The target is a DUF4406 domain-containing protein from Bacillota.

Target sequence: MKPYHNMLRIYISHPFSGDEKENRRRANNIAWALTMKYPDTLFINPLDAMRYAEYAALSYEQILEQCKCLLCACDAVYMAGAYQYSRGCTEERKTAITERIPVLTNGDELKHFIESHH

Starting binder sequence: MKTEIERNLELIEEILERARRRLGEEATAEAEREYRRYSDKLAEDPDFVEIFRLLADDDSTLGLALQYLVRVARQFEA

Here is the predicted structure of the unmutated complex.
């Protein structure tokens, strides 16, 4: 199969609310680092990739629903940052579980998932 | 908390020492300078520690770990 049919797609679930500028910066650093380590895996950071929704003045709930839709198109979800205390990350984790999308909660799980599907 | 930060400092220092041995002192110098300047901020940042450890898990990506450290540390200046 040619390159785009088998590329893993991993959604990065990272806190946003609170210090939004800092959370976006942290999520971008993570996405950058992971892409450098795994250049054949597509990491999707919705805080950056879906920023246009904020400019379009969508509500928090509308944006979260679109993020869940995007998450459902991915092969796994990586829970990043202080995700345990984030309402948005909690909602995304619940959606992933309901839709039977693997949830990866640390670097060792992430590495194992990528290596077992590469 | 203080014990976790001390453990993270030791982890970062072990990785930097390994990088110095594997890549040489020139290749690690910038990361070591930034670490000396921002060691506490790096060690108390769980995002940094988790990803830095992941990047350094393999010798082939030790250089990437150094780049990540420098990038994160430089953002503390802003």
């Amino acid at each position: 199969m040619k390159p785009y049919h088998n590329m893993l797609r991993i959604y990065i679930s990272h806190p946003f609310s609170g210090d939004e500028k800092e959370n976006r910066r942290r999520a971008n650093n993570i996405a950058w680092a992971l892409t450098m380590k795994y250049p054949d895996t597509l990491f999707i950071n919705p805080l950056d990739a879906m920023r246009y929704a904020e400019y379009a003045a969508l509500s928090y709930e509308q944006i979260l629903e679109q993020c869940k839709c995007l998450l459902c198109a991915c092969d796994a979800v990586y829970m990043a940052g202080a995700y345990q205390y984030s309402r948005g990350c909690t909602e995304e984790r619940k959606t992933a579980i309901t839709e039977r999308i693997p949830v990866l909660t640390n670097g060792d799980e992430l590495k194992h998932f990528i290596e077992s599907h590469h | 908390m203080k014990t976790e930060i001390e453990r993270n400092l030791e982890l970062i220092e072990e990785i930097l020492e390994r990088a110095r041995r594997r890549l040489g002192e020139e290749a690690t110098a910038e990361a070591e300078r930034e670490y000396r300047r921002y060691s506490d901020k790096l060690a108390e940042d769980p995002d940094f520690v988790e990803i830095f450890r992941l990047l350094a898990d393999d010798d082939s990506t030790l250089g990437l770990a150094l780049q990540y450290l420098v990038r994160v540390a430089r953002q503390f200046e802003a």

Every structure and binding outcome here comes from prediction rather than experiment.

## Candidate 1

Y68L/Q75V probably leaves the binder holding the target far less tightly. In the starting design, binder Tyr68 rests against Asn29, Trp32 and Ala33 on a target helix, while binder Gln75 hydrogen-bonds to target Arg25 and Asn29. Leucine lacks the broad ring, and valine's side chain cannot hydrogen-bond. Either loss could matter, but no reliable complex emerges. The starting design remains the incumbent.

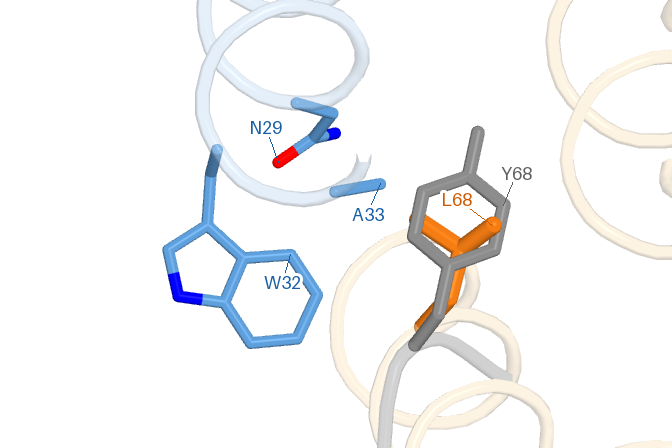
Y68L beside target Asn29, Trp32 and Ala33, with the old side chain gray, the new one orange and target residues blue. Here and below, any dashes link polar atoms that lie close in one sampled model; the text follows the consensus of the predictions, so the two can differ.

## Candidate 2

The R21E variant shows essentially unchanged predicted binding. Neither side chain at this site in binder helix 1 keeps contact with the target, which may explain why reversing the charge matters little. The mutation is not kept.

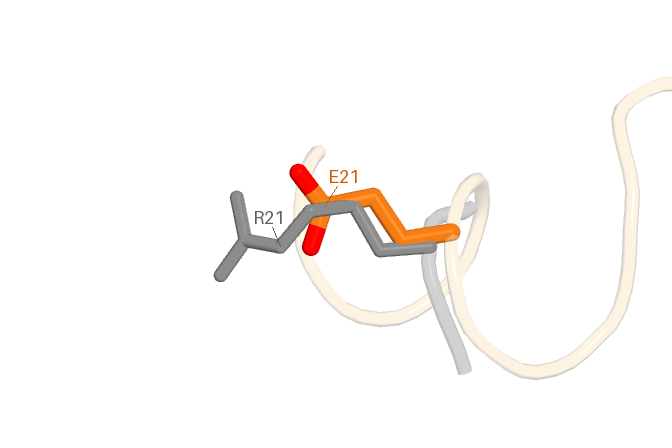
R21E, with no target residue near enough to draw.

## Candidate 3

F52L/Y68F likely makes a better binder than the incumbent. Binder Phe68 meets target Asn29, Trp32 and Ala33 just as tyrosine did, so the hydroxyl appears dispensable. Binder position 52 has no lasting target contact before or after. The contacts do not explain the gain, but both mutations carry forward.

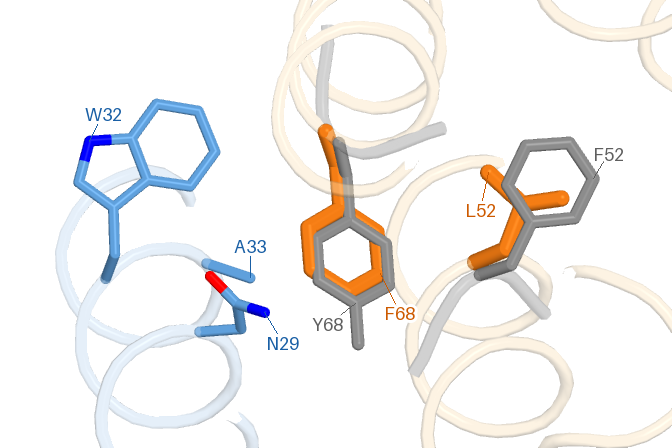
Y68F and F52L, with target Asn29, Trp32 and Ala33.

## Candidate 4

If the binder takes on E50K/D57E, its engagement will likely be severely impaired. In helix 3, binder Glu50 lies against target Asn106 and hydrogen-bonds to the Gly107 backbone; lysine does neither and only grazes target Gly81. Binder Glu57 retains the salt bridge to target Lys111 but comes near target Asp108. Lost contacts and charge repulsion may both contribute.

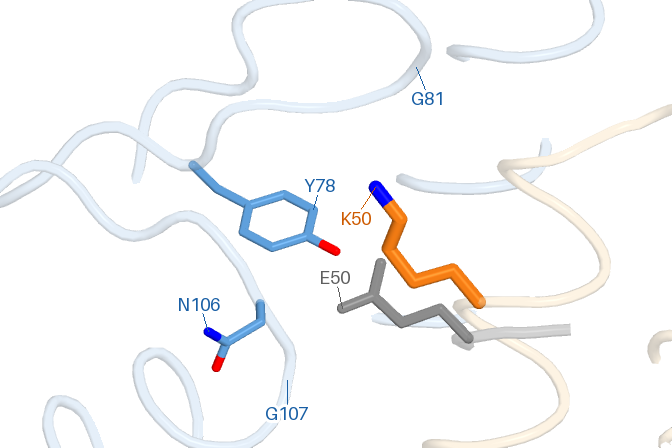
E50K amid target Tyr78, Gly81, Asn106 and Gly107.

## Candidate 5

For D47S/F68L/R71K, the predicted effect on binding is unfavorable. Binder Ser47 loses aspartate's hydrogen bond to the target Gly81 backbone. Binder Leu68 and Lys71 still touch target Trp32, but both let go of target Asn29, and binder Asp57 loses its salt bridge to target Lys111. The shorter side chains may reach too little of the surface.

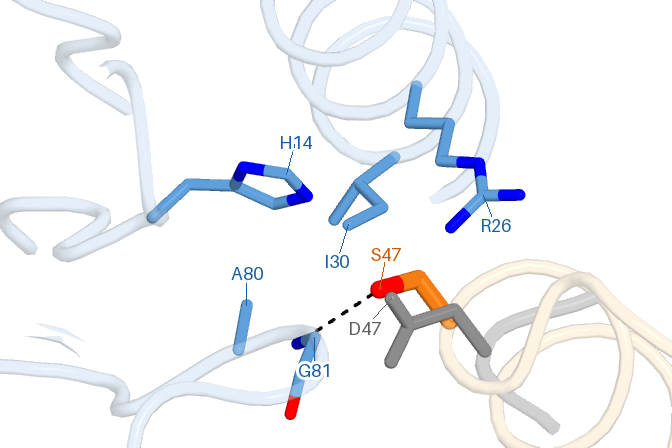
D47S with target His14, Arg26, Ile30, Ala80 and Gly81.

## Candidate 6

For T61S, the model expects binding to rise. Serine preserves this binder loop residue's hydrogen bond to target Lys37 while shedding a methyl group. Binder Asp58 gains a salt bridge to that lysine, though binder Leu54 loses its backbone hydrogen bond to it. The smaller residue may let the loop settle better around the positive charge. This candidate becomes the incumbent.

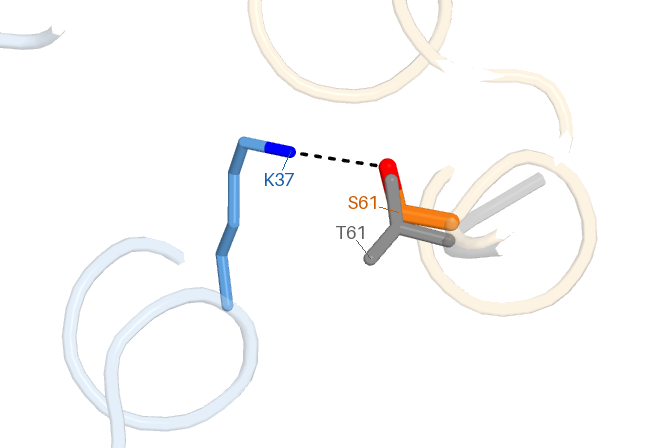
T61S next to target Lys37.

## Candidate 7

I51F/D58E/F76R probably leaves the binder much more loosely bound. Binder Phe51 adds target Ala33 and Tyr78 to isoleucine's contacts with Ile30 and Leu34, but binder Asp47 loses hydrogen bonds to target His14 and Gly81, perhaps displaced by the ring. Binder Glu58 gives up the salt bridge to target Lys37. Binder Arg76 pairs with target Glu22 but approaches the like-charged Arg25. New contacts need not mean a better fit.

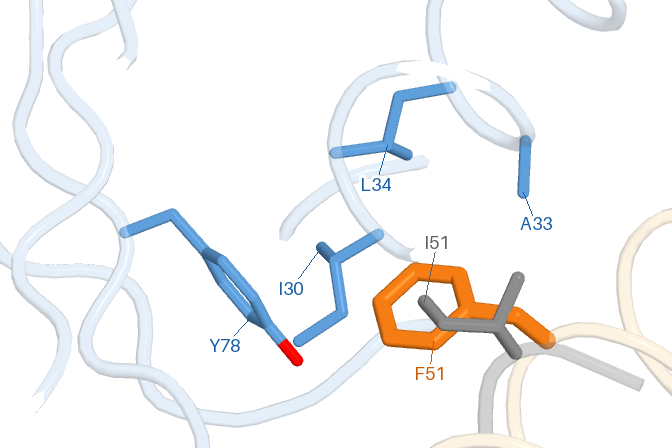
I51F among target Ile30, Ala33, Leu34 and Tyr78.

## Candidate 8

The L54E/L64G/R71L variant shows sharply reduced predicted binding, with no dependable docking arrangement. In the incumbent, binder Leu54 touches target Lys111, binder Leu64 covers target Trp32, Met36 and Lys37, and binder Arg71 hydrogen-bonds to target Asn29. Glycine removes a hydrophobic side chain and may destabilize helix 4, though the other mutations could share the blame.

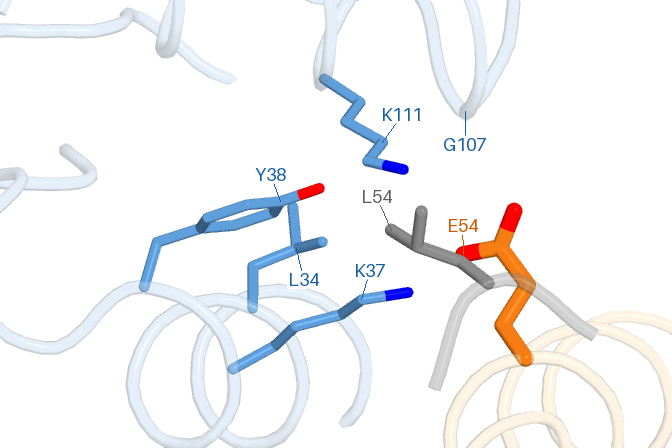
L54E near target Leu34, Lys37, Tyr38, Gly107 and Lys111.

## Candidate 9

L55R/F68L/Q75W likely makes a far poorer binder than the incumbent, and the model cannot place it with confidence. Arginine brings positive charge to where binder Leu55 meets target Lys37. Binder position 68 loses its ring, and bulky tryptophan replaces binder Gln75, the hydrogen-bond partner of target Arg25 and Asn29. Each is a plausible liability.

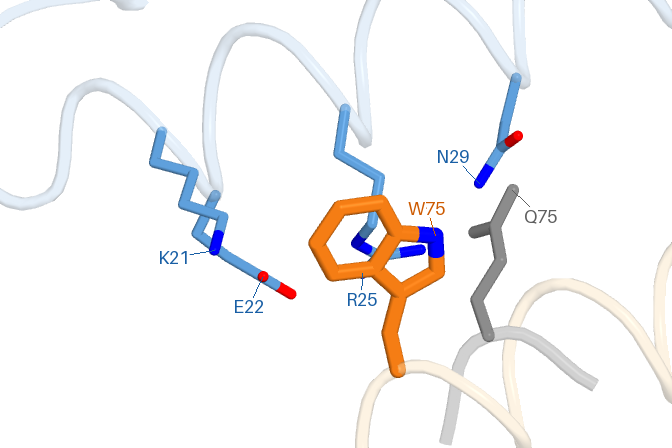
Q75W with target Lys21, Glu22, Arg25 and Asn29.

## Candidate 10

With L55E/F68Y, engagement with the target will likely be impaired. Binder Glu55 touches target Ala33 instead of Lys37, forming no salt bridge, while binder Asp57 takes over from Asp58 as that lysine's partner. Binder Tyr68 keeps the ring's contacts, but binder Leu64 leaves target Trp32. A charge may be poorly suited to position 55, although the restored hydroxyl could also cost something.

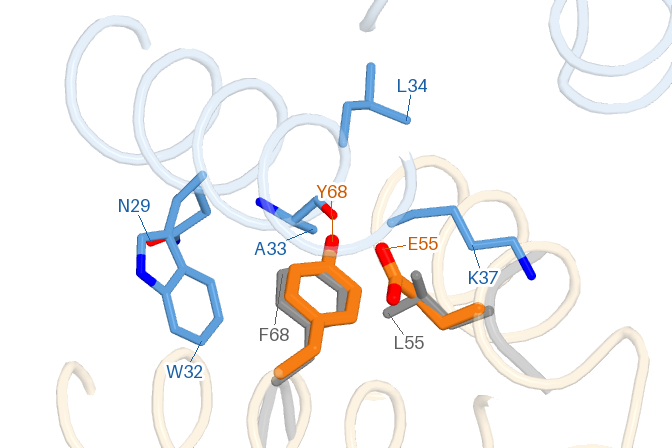
F68Y and L55E along target Asn29, Trp32, Ala33, Leu34 and Lys37.

## Candidate 11

For E17A/E44R/Q67A, the predicted effect on binding is favorable. Binder position 17 stays off the interface, binder Arg44 just brushes target Arg26, and binder Ala67 retains glutamine's faint touch on target Trp32 but not Met36. Elsewhere, binder Phe76 settles against target Arg25, while binder Arg71 loses its hydrogen bond to target Asn29. These shifts offer no clear explanation. All three mutations join the incumbent.

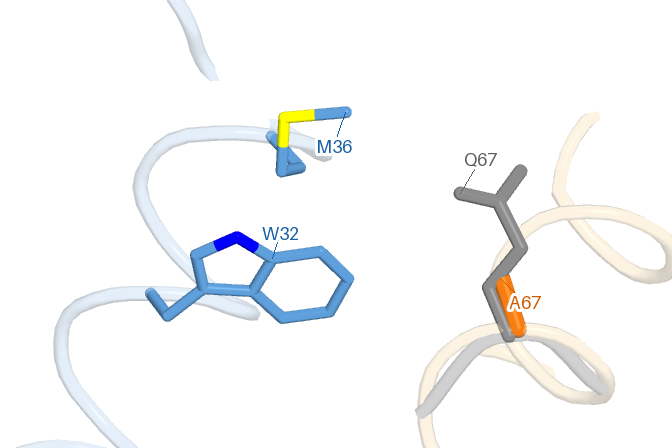
Q67A beside target Trp32 and Met36.

## Candidate 12

For E50N/I51M/L54F, the model expects binding to rise. Where binder Leu54 met only target Gly107, phenylalanine also reaches Lys37, Tyr38 and Lys111; a ring suits both an aromatic neighbor and the hydrocarbon stems of lysines. Flexible binder Met51 trades target Ile30 for Ala33 and keeps Leu34. Binder Asn50 loses glutamate's hydrogen bond to target Gly107, and binder Asp47 its bond to target Gly81. Broader packing may outweigh these losses, though no mutation is tested alone. All three are kept.

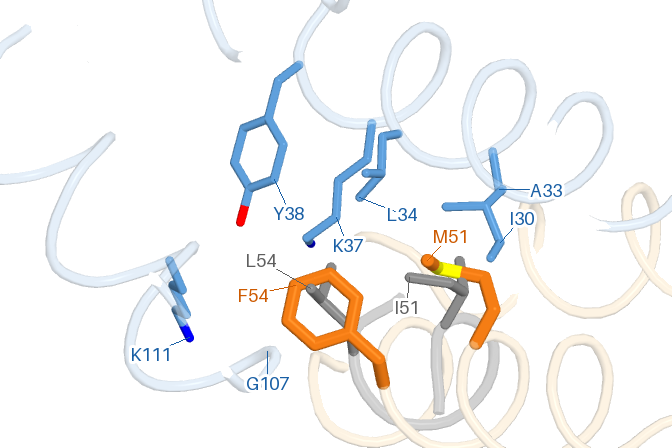
L54F and I51M with target Ile30, Ala33, Leu34, Lys37, Tyr38, Gly107 and Lys111.

## Candidate 13

M51F/R71Q/F76E probably weakens binding greatly, and no trustworthy complex forms. A rigid ring replaces binder Met51 beside target Ala33 and Leu34. The other mutations remove binder Arg71 from target Trp32 and binder Phe76 from target Arg25, both pairings of a cation with a ring. Phe51 again accompanies a large drop, but never in isolation.

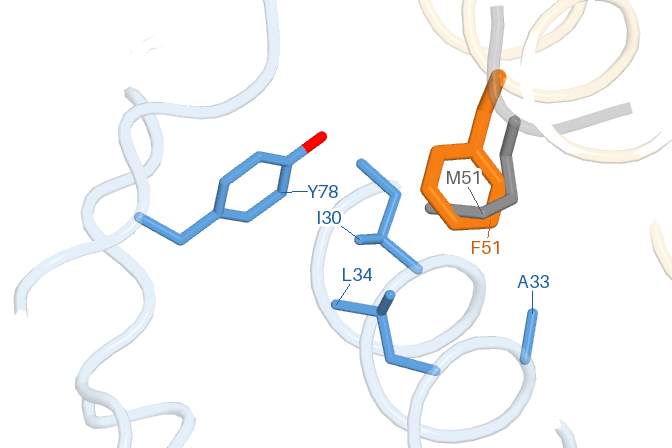
M51F near target Ile30, Ala33, Leu34 and Tyr78.

## Candidate 14

The D45Y/F54H/R71V variant shows greatly reduced predicted binding. Binder Tyr45 hydrogen-bonds to target Asn29 but forfeits aspartate's salt bridges to target Arg25 and Arg26, and binder Asp47 parts from target His14, Arg26 and Ile30. Binder His54 gains hydrogen bonds to target Lys37 and Tyr38 yet loses Lys111. Binder Val71 still meets target Trp32. The new hydrogen bonds apparently cannot offset the lost charge pairing and packing.

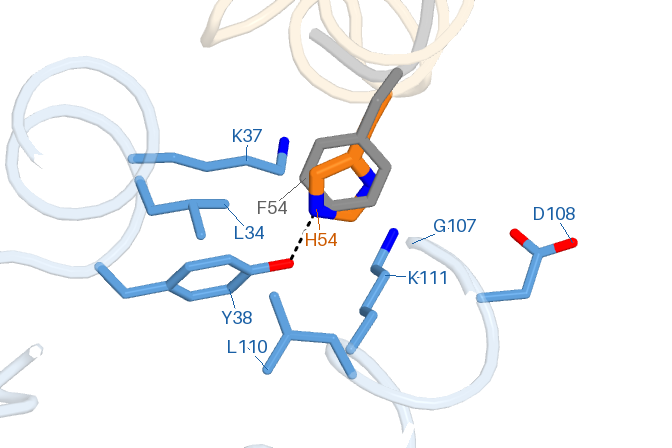
F54H with target Leu34, Lys37, Tyr38, Gly107, Asp108, Leu110 and Lys111.

## Candidate 15

D45P/F68E likely makes a much poorer binder than the incumbent, with no credible bound position. Proline removes the binder's charge opposite target Arg25 and Arg26 and constrains the loop. Glutamate puts a charge where binder Phe68 covered target Trp32 and Ala33, a largely nonpolar patch. Either could explain the drop.

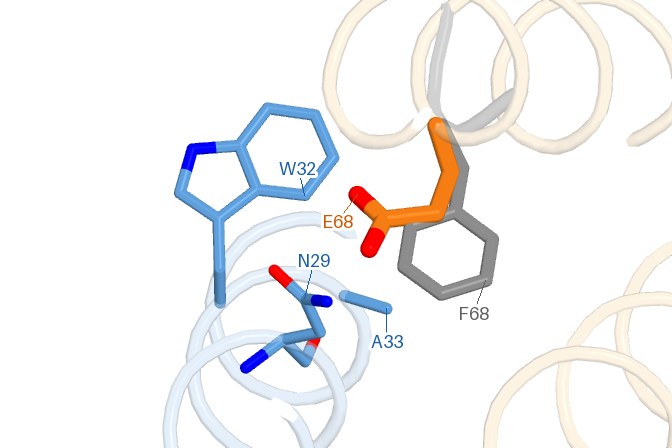
F68E laid onto the incumbent's pose, with target Asn29, Trp32 and Ala33.

## Candidate 16

If the binder takes on L55A/L64Y/Q75N, its engagement will likely be badly impaired. No convincing complex emerges, so the reasons are conjecture. Alanine shortens binder Leu55 beside target Lys37, tyrosine may crowd the site of binder Leu64 against target Trp32 and Met36, and asparagine may fall short of binder Gln75's partners, target Arg25 and Asn29.

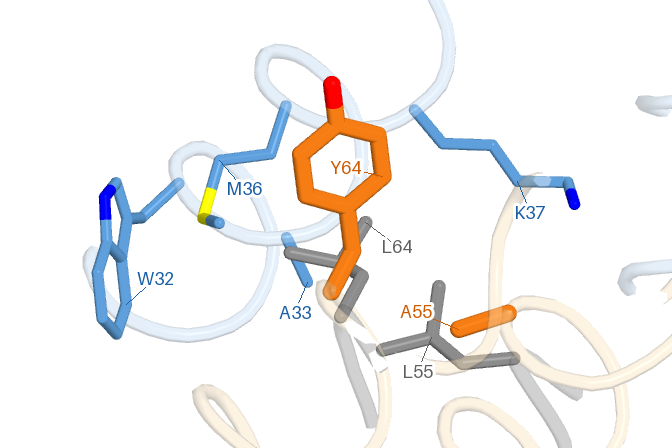
L64Y and L55A with target Trp32, Ala33, Met36 and Lys37.

## The resulting design

Candidate 12 is the best overall, with a confidently modelled interface and far better predicted binding than the start. It carries E17A/E44R/E50N/I51M/F52L/L54F/T61S/Q67A/Y68F.

Final sequence: MKTEIERNLELIEEILARARRRLGEEATAEAEREYRRYSDKLARDPDFVNMLRFLADDDSSLGLALAFLVRVARQFEA

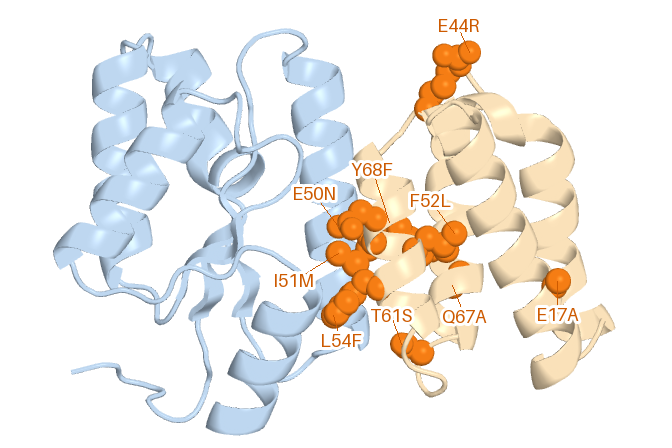
The whole final complex, with the target pale blue, the binder pale orange and side chains that differ from the start as orange spheres.

## What the target wants

The predictions favor a hydrophobic center along the target helix bearing Trp32, Ala33, Leu34 and Met36. The binder supplies flexible Met51, leucines at 55 and 64, and phenylalanine at 68, with Arg71 also lying against target Trp32. Another ring, binder Phe54, spans target Lys37, Tyr38, Gly107 and Lys111.

Around this center, they favor acidic and hydrogen-bonding partners. Binder Asp45 pairs with target Arg25 and Arg26, binder Asp47 with target His14, and binder Gln75 with target Arg25 and Asn29. Binder Asp58 and the small Ser61 hold target Lys37.

They disfavor designs with leucine or glutamate at binder position 68, phenylalanine at 51, lysine at 50, a charge at 55, or replacements for Asp45, Leu64, Arg71 or Gln75. These cautions all come from combined mutations and so remain tentative; only T61S improves predicted binding in a test of its own.